# Shaping a nanobody against an efflux pump protein

The target is a Flavobacterium protein containing the barrel-sandwich domain of RND efflux pump membrane fusion proteins, and this sequence may cover just one domain. Its site combines strands and loops, with hydrophobic side chains lying beside accessible backbone.

Target sequence: MKNGTVSLPKAAVLSDETQEHLWIMKMTDKETAVKVPIKTGLESLGMIEILSPMLSPDDLILETGNYGLPDTAKVVIQK

Starting nanobody: QVQLVESGGGLVQAGGSLRLSCAASGRTFSTYTMGWFRQAQGKEREFVATITGPGGSTYYTNSVKGRFTISRDDATNTVYLQMNSLKPEDTAIYYCAAAVFWRGGGLKESEEYAYWGQGTQVTVSS

Co-folded model of the target and the binder:
Amino acid sequence: MKNGTVSLPKAAVLSDETQEHLWIMKMTDKETAVKVPIKTGLESLGMIEILSPMLSPDDLILETGNYGLPDTAKVVIQK
Amino acid sequence: QVQLVESGGGLVQAGGSLRLSCAASGRTFSTYTMGWFRQAQGKEREFVATITGPGGSTYYTNSVKGRFTISRDDATNTVYLQMNSLKPEDTAIYYCAAAVFWRGGGLKESEEYAYWGQGTQVTVSS
């Protein structure tokens, strides 16, 4: 794993049918996730290295319920 | 989607130990970040410990570091909280929780967790 890169769980990484376009859904506020196109590196132990863009360790990424969302999606957690 | 059931609570003297269990059902357990929270009477629910899904990184609130250990067994879909050197201040209802989010430093806020168990009472007498 390269120093300074963030790895994400495999379930957080989405792809099209050709697997040529990869993305994640990143929270931008309490209720909103946006599609972020990514490039990946090594996969190990259920984690995938994110080579671009540079993610912050504090970024909050959808791991479940992330399929089929629009490019900007409202995400609500029922209490 | 995900159902969580805590067990292992009870009454114990100060200095004693308990092991809490949280059995998860439903979806693949190994991908969820899991957490333990506690709520003493008259207080806000507070973060105790969290363990990420892949990689199994753990994080603790300061007052339990060195005494409590969170672990997971993905083969049995169970999260544990081993509580040693218990103090009367640890008396609370302990809740297991599961998140739909992932963050590299773990999830320490209750609002970040989507699924919650019913809780198990831990009482530490002096």
């Amino acid at each position: 794993m390269k120093n300074g890169t963030v790895s994400l769980p495999k379930a957080a990484v989405l792809s099209d049918e050709t697997q040529e376009h990869l993305w994640i859904m990143k929270m931008t506020d309490k209720e909103t996730a946006v599609k972020v196109p990514i490039k990946t590196g090594l996969e190990s132990l259920g984690m995938i290295e994110i080579l671009s863009p540079m993610l912050s360790p504090d970024d909050l990424i959808l791991e479940t319920g992330n399929y089929g969302l629009p490019d900007t999606a409202k995400v609500v957690i029922q209490k | 989607q995900v159902q969580l059931v805590e067990s292992g609570g009870g009454l114990v003297q100060a200095g004693g130990s308990l092991r809490l269990s949280c059995a998860a059902s439903g979806r693949t357990f190994s991908t969820y970040t899991m957490g333990w929270f506690r709520q003493a009477q008259g207080k806000e629910r507070e973060f105790v410990a969290t363990i990420t899904g892949p990689g199994g990184s753990t994080y603790y609130t300061n007052s339990v570091k060195g005494r409590f250990t969170i672990s997971r067994d993905d083969a049995t879909n169970t999260v544990y909280l081993q509580m040693n050197s218990l103090k009367p201040e640890d008396t609370a209802i302990y809740y297991c929780a599961a998140a739909v989010f992932w963050r590299g430093g773990g999830l320490k806020e209750s609002e970040e967790y989507a699924y919650w168990g019913q809780g198990t009472q831990v009482t530490v007498s002096s």

Numbering runs sequentially along each chain, without an antibody scheme. All structures and binding outcomes here are computed, not measured.

At the start, the binder's CDR3 makes backbone hydrogen bonds from V100 to target E63 and T64, from W102 to target I61, and from G104 to target P57. CDR1's Y32 rests against target T64, and CDR2's P54 against target P9 and M47. Each design mutates the best one so far, called the reference.

## The center of CDR3

Judged against the starting reference, V100M/R103Y/A114N confers greatly diminished predicted binding. Binder V100 pairs with the target backbone, R103 engages target D58 and L60, and A114 grazes target I77 and Q78. The mutant cannot be placed reliably, and the mutations' effects cannot be separated.

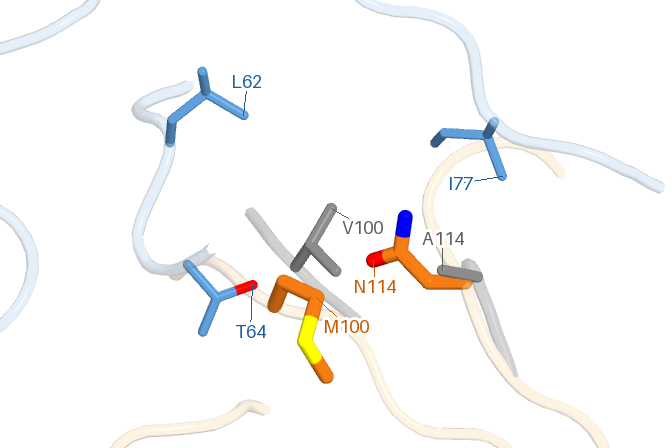
V100M and A114N are overlaid on the reference pose, with old side chains gray, new ones orange, and target L62, T64 and I77 blue. Here and below, any dashes link polar atoms that lie close in one sampled model; a bond that most other predictions lack is treated as absent in the text.

Predicted affinity following F101L increases sharply over the reference. Leucine keeps phenylalanine's hydrophobic partners, target M27, L60, L62 and I77, while binder A114 gains a backbone hydrogen bond with target K79. The smaller side chain may let the loop settle more comfortably. This design becomes the reference.

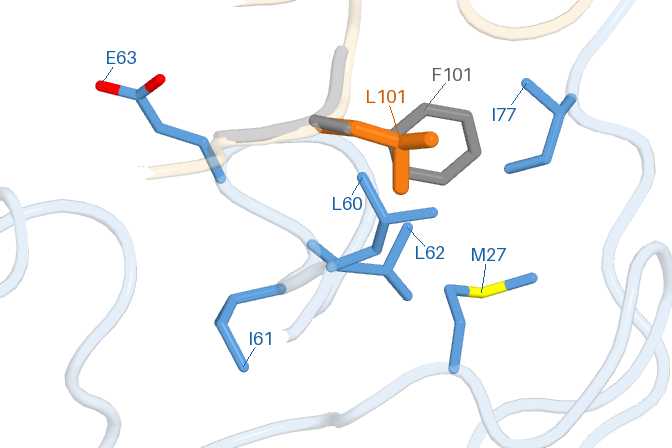
F101L is shown among target M27, L60, L62 and I77.

Modeling suggests that R103Y alone greatly loosens binding versus the reference. Arginine lies against target D58 and L60 and hydrogen-bonds to the D58 backbone, whereas the tyrosine variant finds no dependable position. Arginine's flexible reach and hydrogen-bonding tip probably suit this acidic loop.

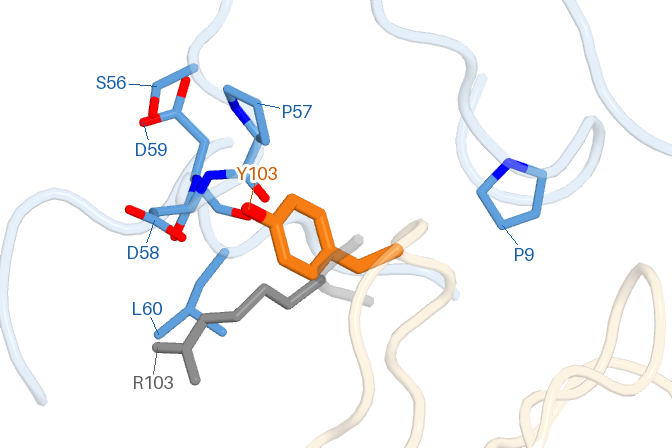
R103Y is overlaid on the reference pose near target D58, D59 and L60.

W102K is likely a major setback. Tryptophan covers target L8, P9, M47 and E63 while its backbone bonds to target I61. With lysine the complex is uncertain, plausibly because a thin, charged chain replaces a broad ring on a largely nonpolar surface.

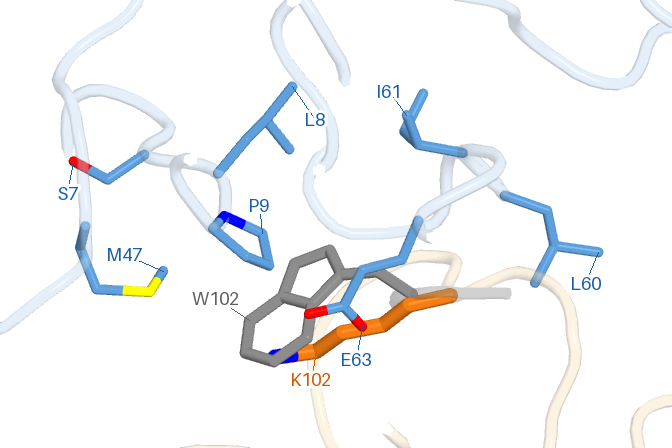
W102K is overlaid on the reference pose beside target L8, P9 and M47.

## CDR1, CDR2 and the backbone pairing

With T33V in place, the binder is predicted to underperform the reference. Both residues only brush target E63, though binder G104 loses its hydrogen bond with target P57. The local contacts do not explain why trading a hydroxyl for a methyl matters.

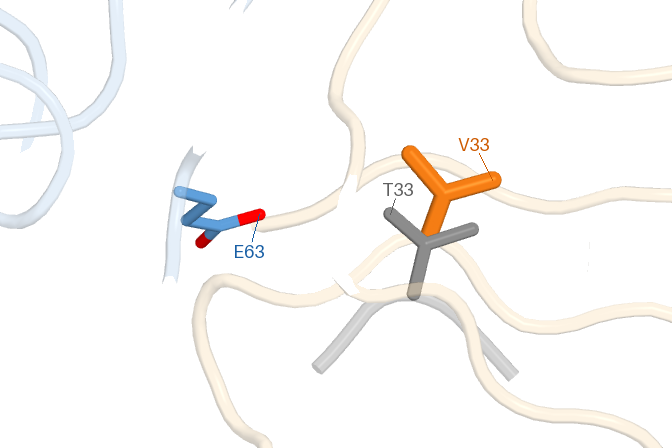
T33V is shown next to target E63.

Against the reference, P54V/V100Q confers improved binding in the model, and both mutations carry forward. V54 keeps proline's contacts with target P9, G46 and M47. Q100 retains the backbone pairing and adds a hydrogen bond to target T64, while binder Y115 now meets target K79. These gains may outweigh two losses, binder W102's contact with target M47 and binder G104's bond to target P57, but neither mutation can take sole credit.

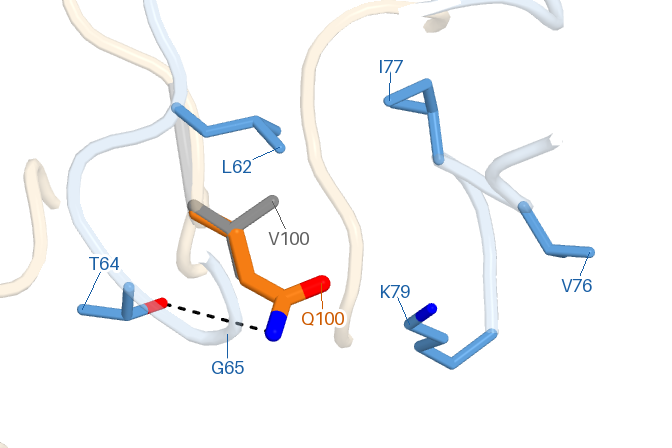
V100Q is shown with target L62, T64 and K79.

## The far end of CDR3

Computed affinity following E111M stays about level with the reference. Glutamate skims target I77 and Q78, whereas methionine leans on target K30, and binder W102 regains target M47. The added contact brings no clear benefit, so the mutation is not kept.

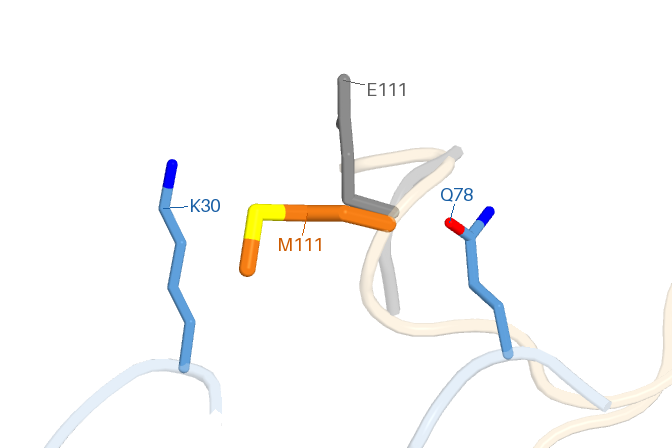
E111M is shown with target K30 and Q78.

The model suggests that Y113D binds far more loosely than the reference. Tyrosine has only glancing contact with target I77 and Q78, yet aspartate leaves the binder without a reliable placement. Those contacts hardly explain the loss; perhaps the ring supports CDR3's own shape.

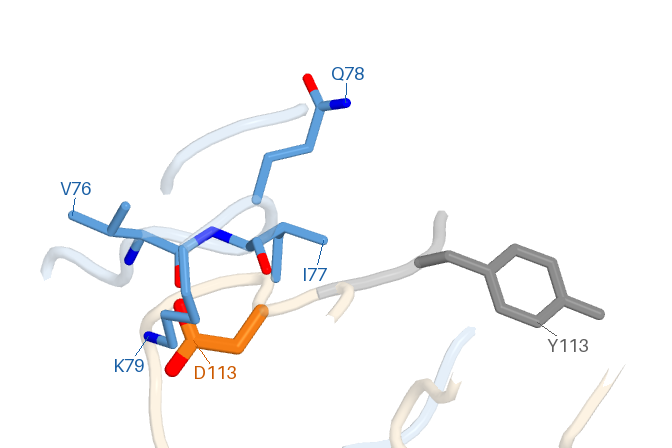
Y113D is overlaid on the reference pose near target I77, Q78 and K79.

Y115S is likely a large step backward. Tyrosine lies against target K79, while serine makes no lasting contact with the target. It is probably too short to replace a ring resting along the lysine.

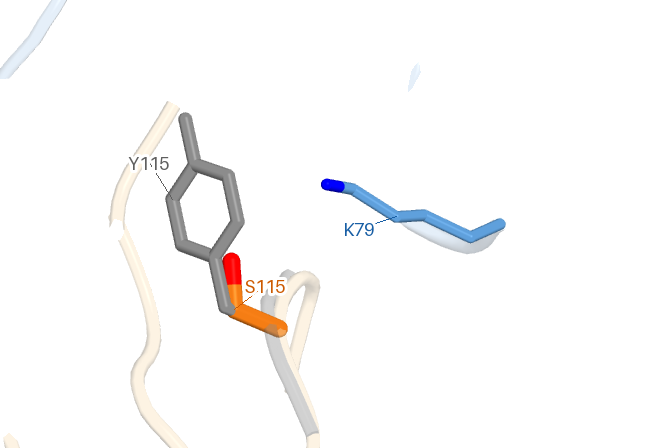
Y115S is shown beside target K79.

## Across the three loops

With T31R/W102Y/E111T in place, the binder is predicted to outperform the reference. R31 settles against target A11 and T64, which threonine scarcely reaches. Y102 keeps target L8, P9 and the I61 backbone bond but gives up E63, and T111 stays at the fringe of target I77 and Q78. Longer reach at 31 with a ring preserved at 102 may explain the gain, though no mutation is isolated. All three enter the reference.

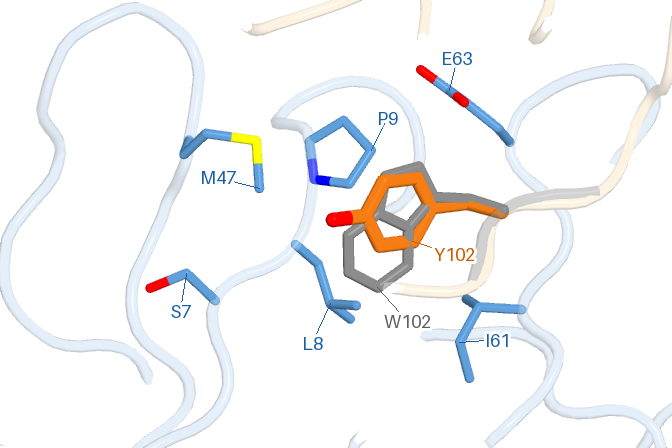
W102Y is shown with target L8, P9, I61 and E63.

Judged against this reference, V54P/R103Y confers much weaker predicted binding. Binder V54 contacts target P9, G46 and M47, and R103 holds the target's D58 loop, but the mutant has no trustworthy arrangement. R103Y is the likelier cause, since it is damaging alone and proline is accommodated in earlier references.

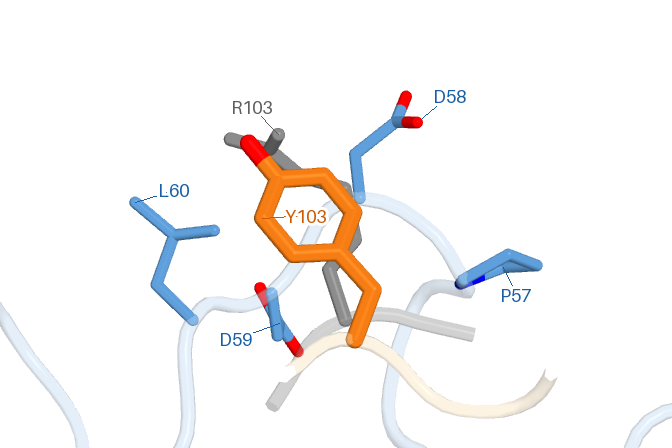
R103Y is shown near target P57, D58, D59 and L60.

Expected affinity following R31G/L101F/R103V falls far below the reference. Glycine removes the side chain touching target A11 and T64, phenylalanine returns bulk to the patch around target L62, and valine cannot reproduce arginine's bond to target D58. No convincing complex emerges, and any of the three could contribute.

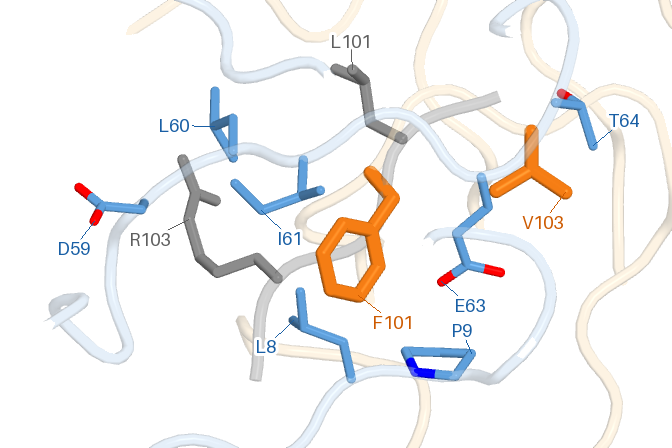
L101F and R103V are shown with target residues including P9, L60 and I61.

Modeling suggests that Q100Y/Y102V/G105W greatly loosens binding. In the current reference, binder Q100 pairs with target E63 and T64, and its extra hydrogen bond now goes to target K79. Binder Y102 covers target L8 and P9, while G105 just brushes target P57. The mutant's placement is unresolved, possibly because it removes one well-seated ring and crowds two others into the loop.

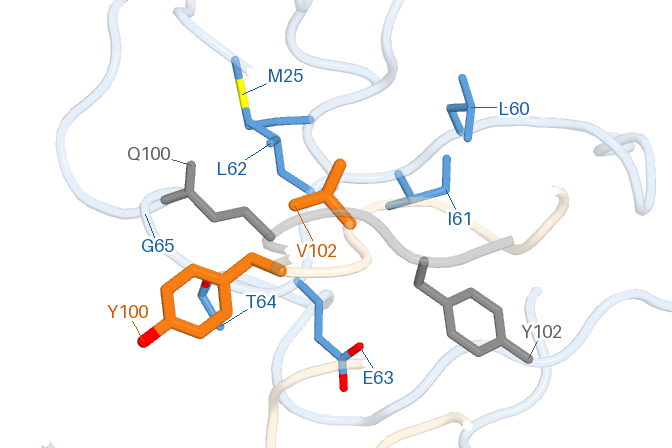
Q100Y and Y102V are overlaid on the reference pose near target I61, E63 and T64.

T33S/L101N/G104A is likely a severe setback. N101 still touches target L60 and L62 but loses M27 and I77, as might be expected of a polar amide on a hydrophobic patch. S33 loses a faint contact with target E63. A104 retains the backbone bond to target P57, present again in this reference, and rests against that proline, to which binder G105 also bonds. Meanwhile, binder R31 and Y32 leave target T64, and Q100 loses its backbone bond with target E63.

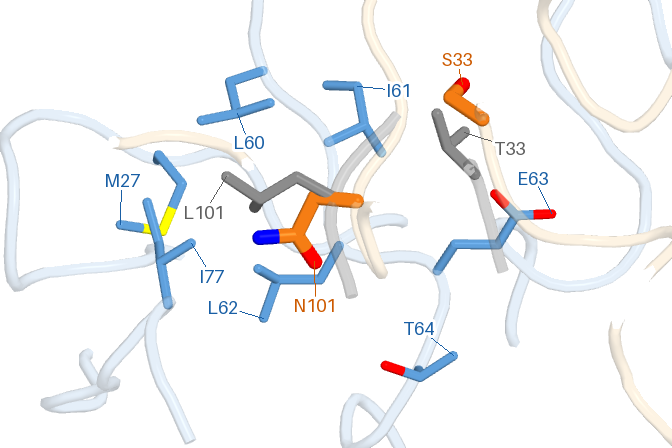
L101N and T33S are shown with target M27, L60, L62, E63 and I77.

With R31K in place, the binder roughly matches the reference in predicted binding. Lysine meets target A11 and T64 just as arginine does, suggesting that either long, positive side chain serves, although binder Q100 loses its bond to target K79. The reference keeps R31.

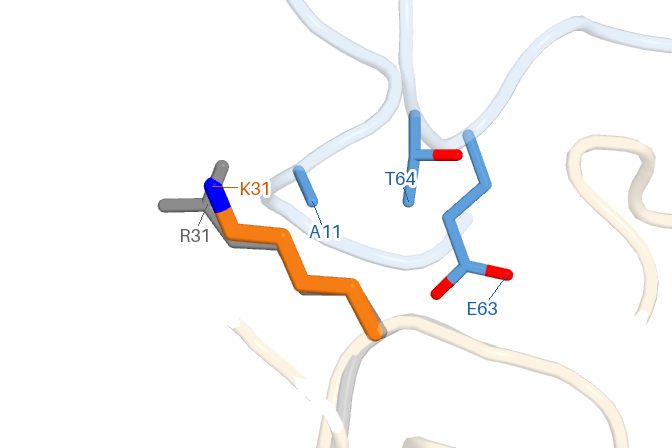
R31K is shown beside target A11, E63 and T64.

Compared with the reference, Y32G/V54F/R103I confers sharply diminished computed binding. It removes the ring touching target T64, enlarges the residue facing target P9, G46 and M47, and takes away the hydrogen-bond donor to target D58. With the resulting pose uncertain, the blame cannot be divided.

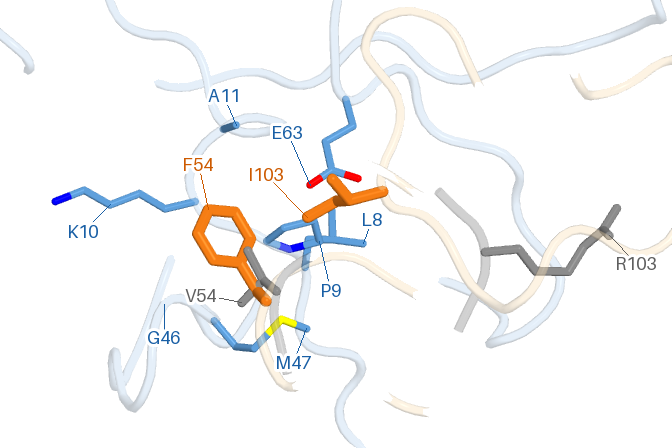
R103I and V54F are overlaid on the reference pose, with target P9, G46 and M47 in view.

Predicted affinity following L101F/Y102L drops steeply from the reference. Binder L101 sits among target M27, L60, L62 and I77, and Y102 against target L8 and P9, but the mutant cannot be positioned with confidence. Both replacements are hydrophobic, which suggests that shape, including where the ring sits, also matters.

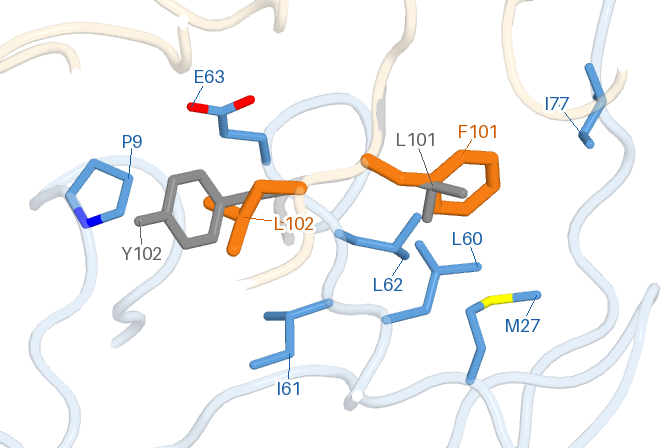
L101F and Y102L are shown with target P9, M27, L60, L62 and I77.

## The interface as a whole

The best design carries T31R/P54V/V100Q/F101L/W102Y/E111T. It is predicted to bind far better than the start, with a confidently modeled interface.

Final nanobody: QVQLVESGGGLVQAGGSLRLSCAASGRTFSRYTMGWFRQAQGKEREFVATITGVGGSTYYTNSVKGRFTISRDDATNTVYLQMNSLKPEDTAIYYCAAAQLYRGGGLKESTEYAYWGQGTQVTVSS

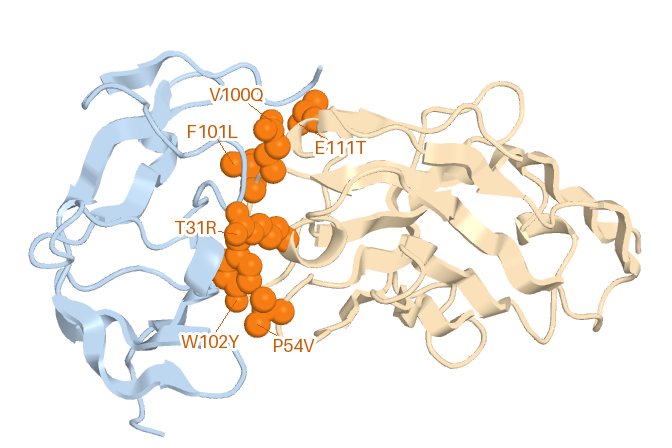
The final complex shows the target in pale blue and the binder in pale orange, with side chains that differ from the start as orange spheres.

The predictions favor a CDR3 that hydrogen-bonds to the target's backbone through binder positions 100, 102, 104 and 114. Its preferred side chains are leucine at 101 for the hydrophobic patch, an aromatic ring at 102 over target L8 and P9, and arginine at 103 for the target's D58 loop. They also favor tyrosine at 115 against target K79, and keeping binder Y113 and T33 despite their sparse contacts.

Around that core, the favored binder has a long, positive side chain at 31, tyrosine at 32, compact valine at 54 and hydrogen-bonding glutamine at 100, though their individual benefits are not isolated. The predictions argue against phenylalanine at 101 and, less directly, a polar residue there, and against replacing R103 or removing the rings at 102, 113 and 115.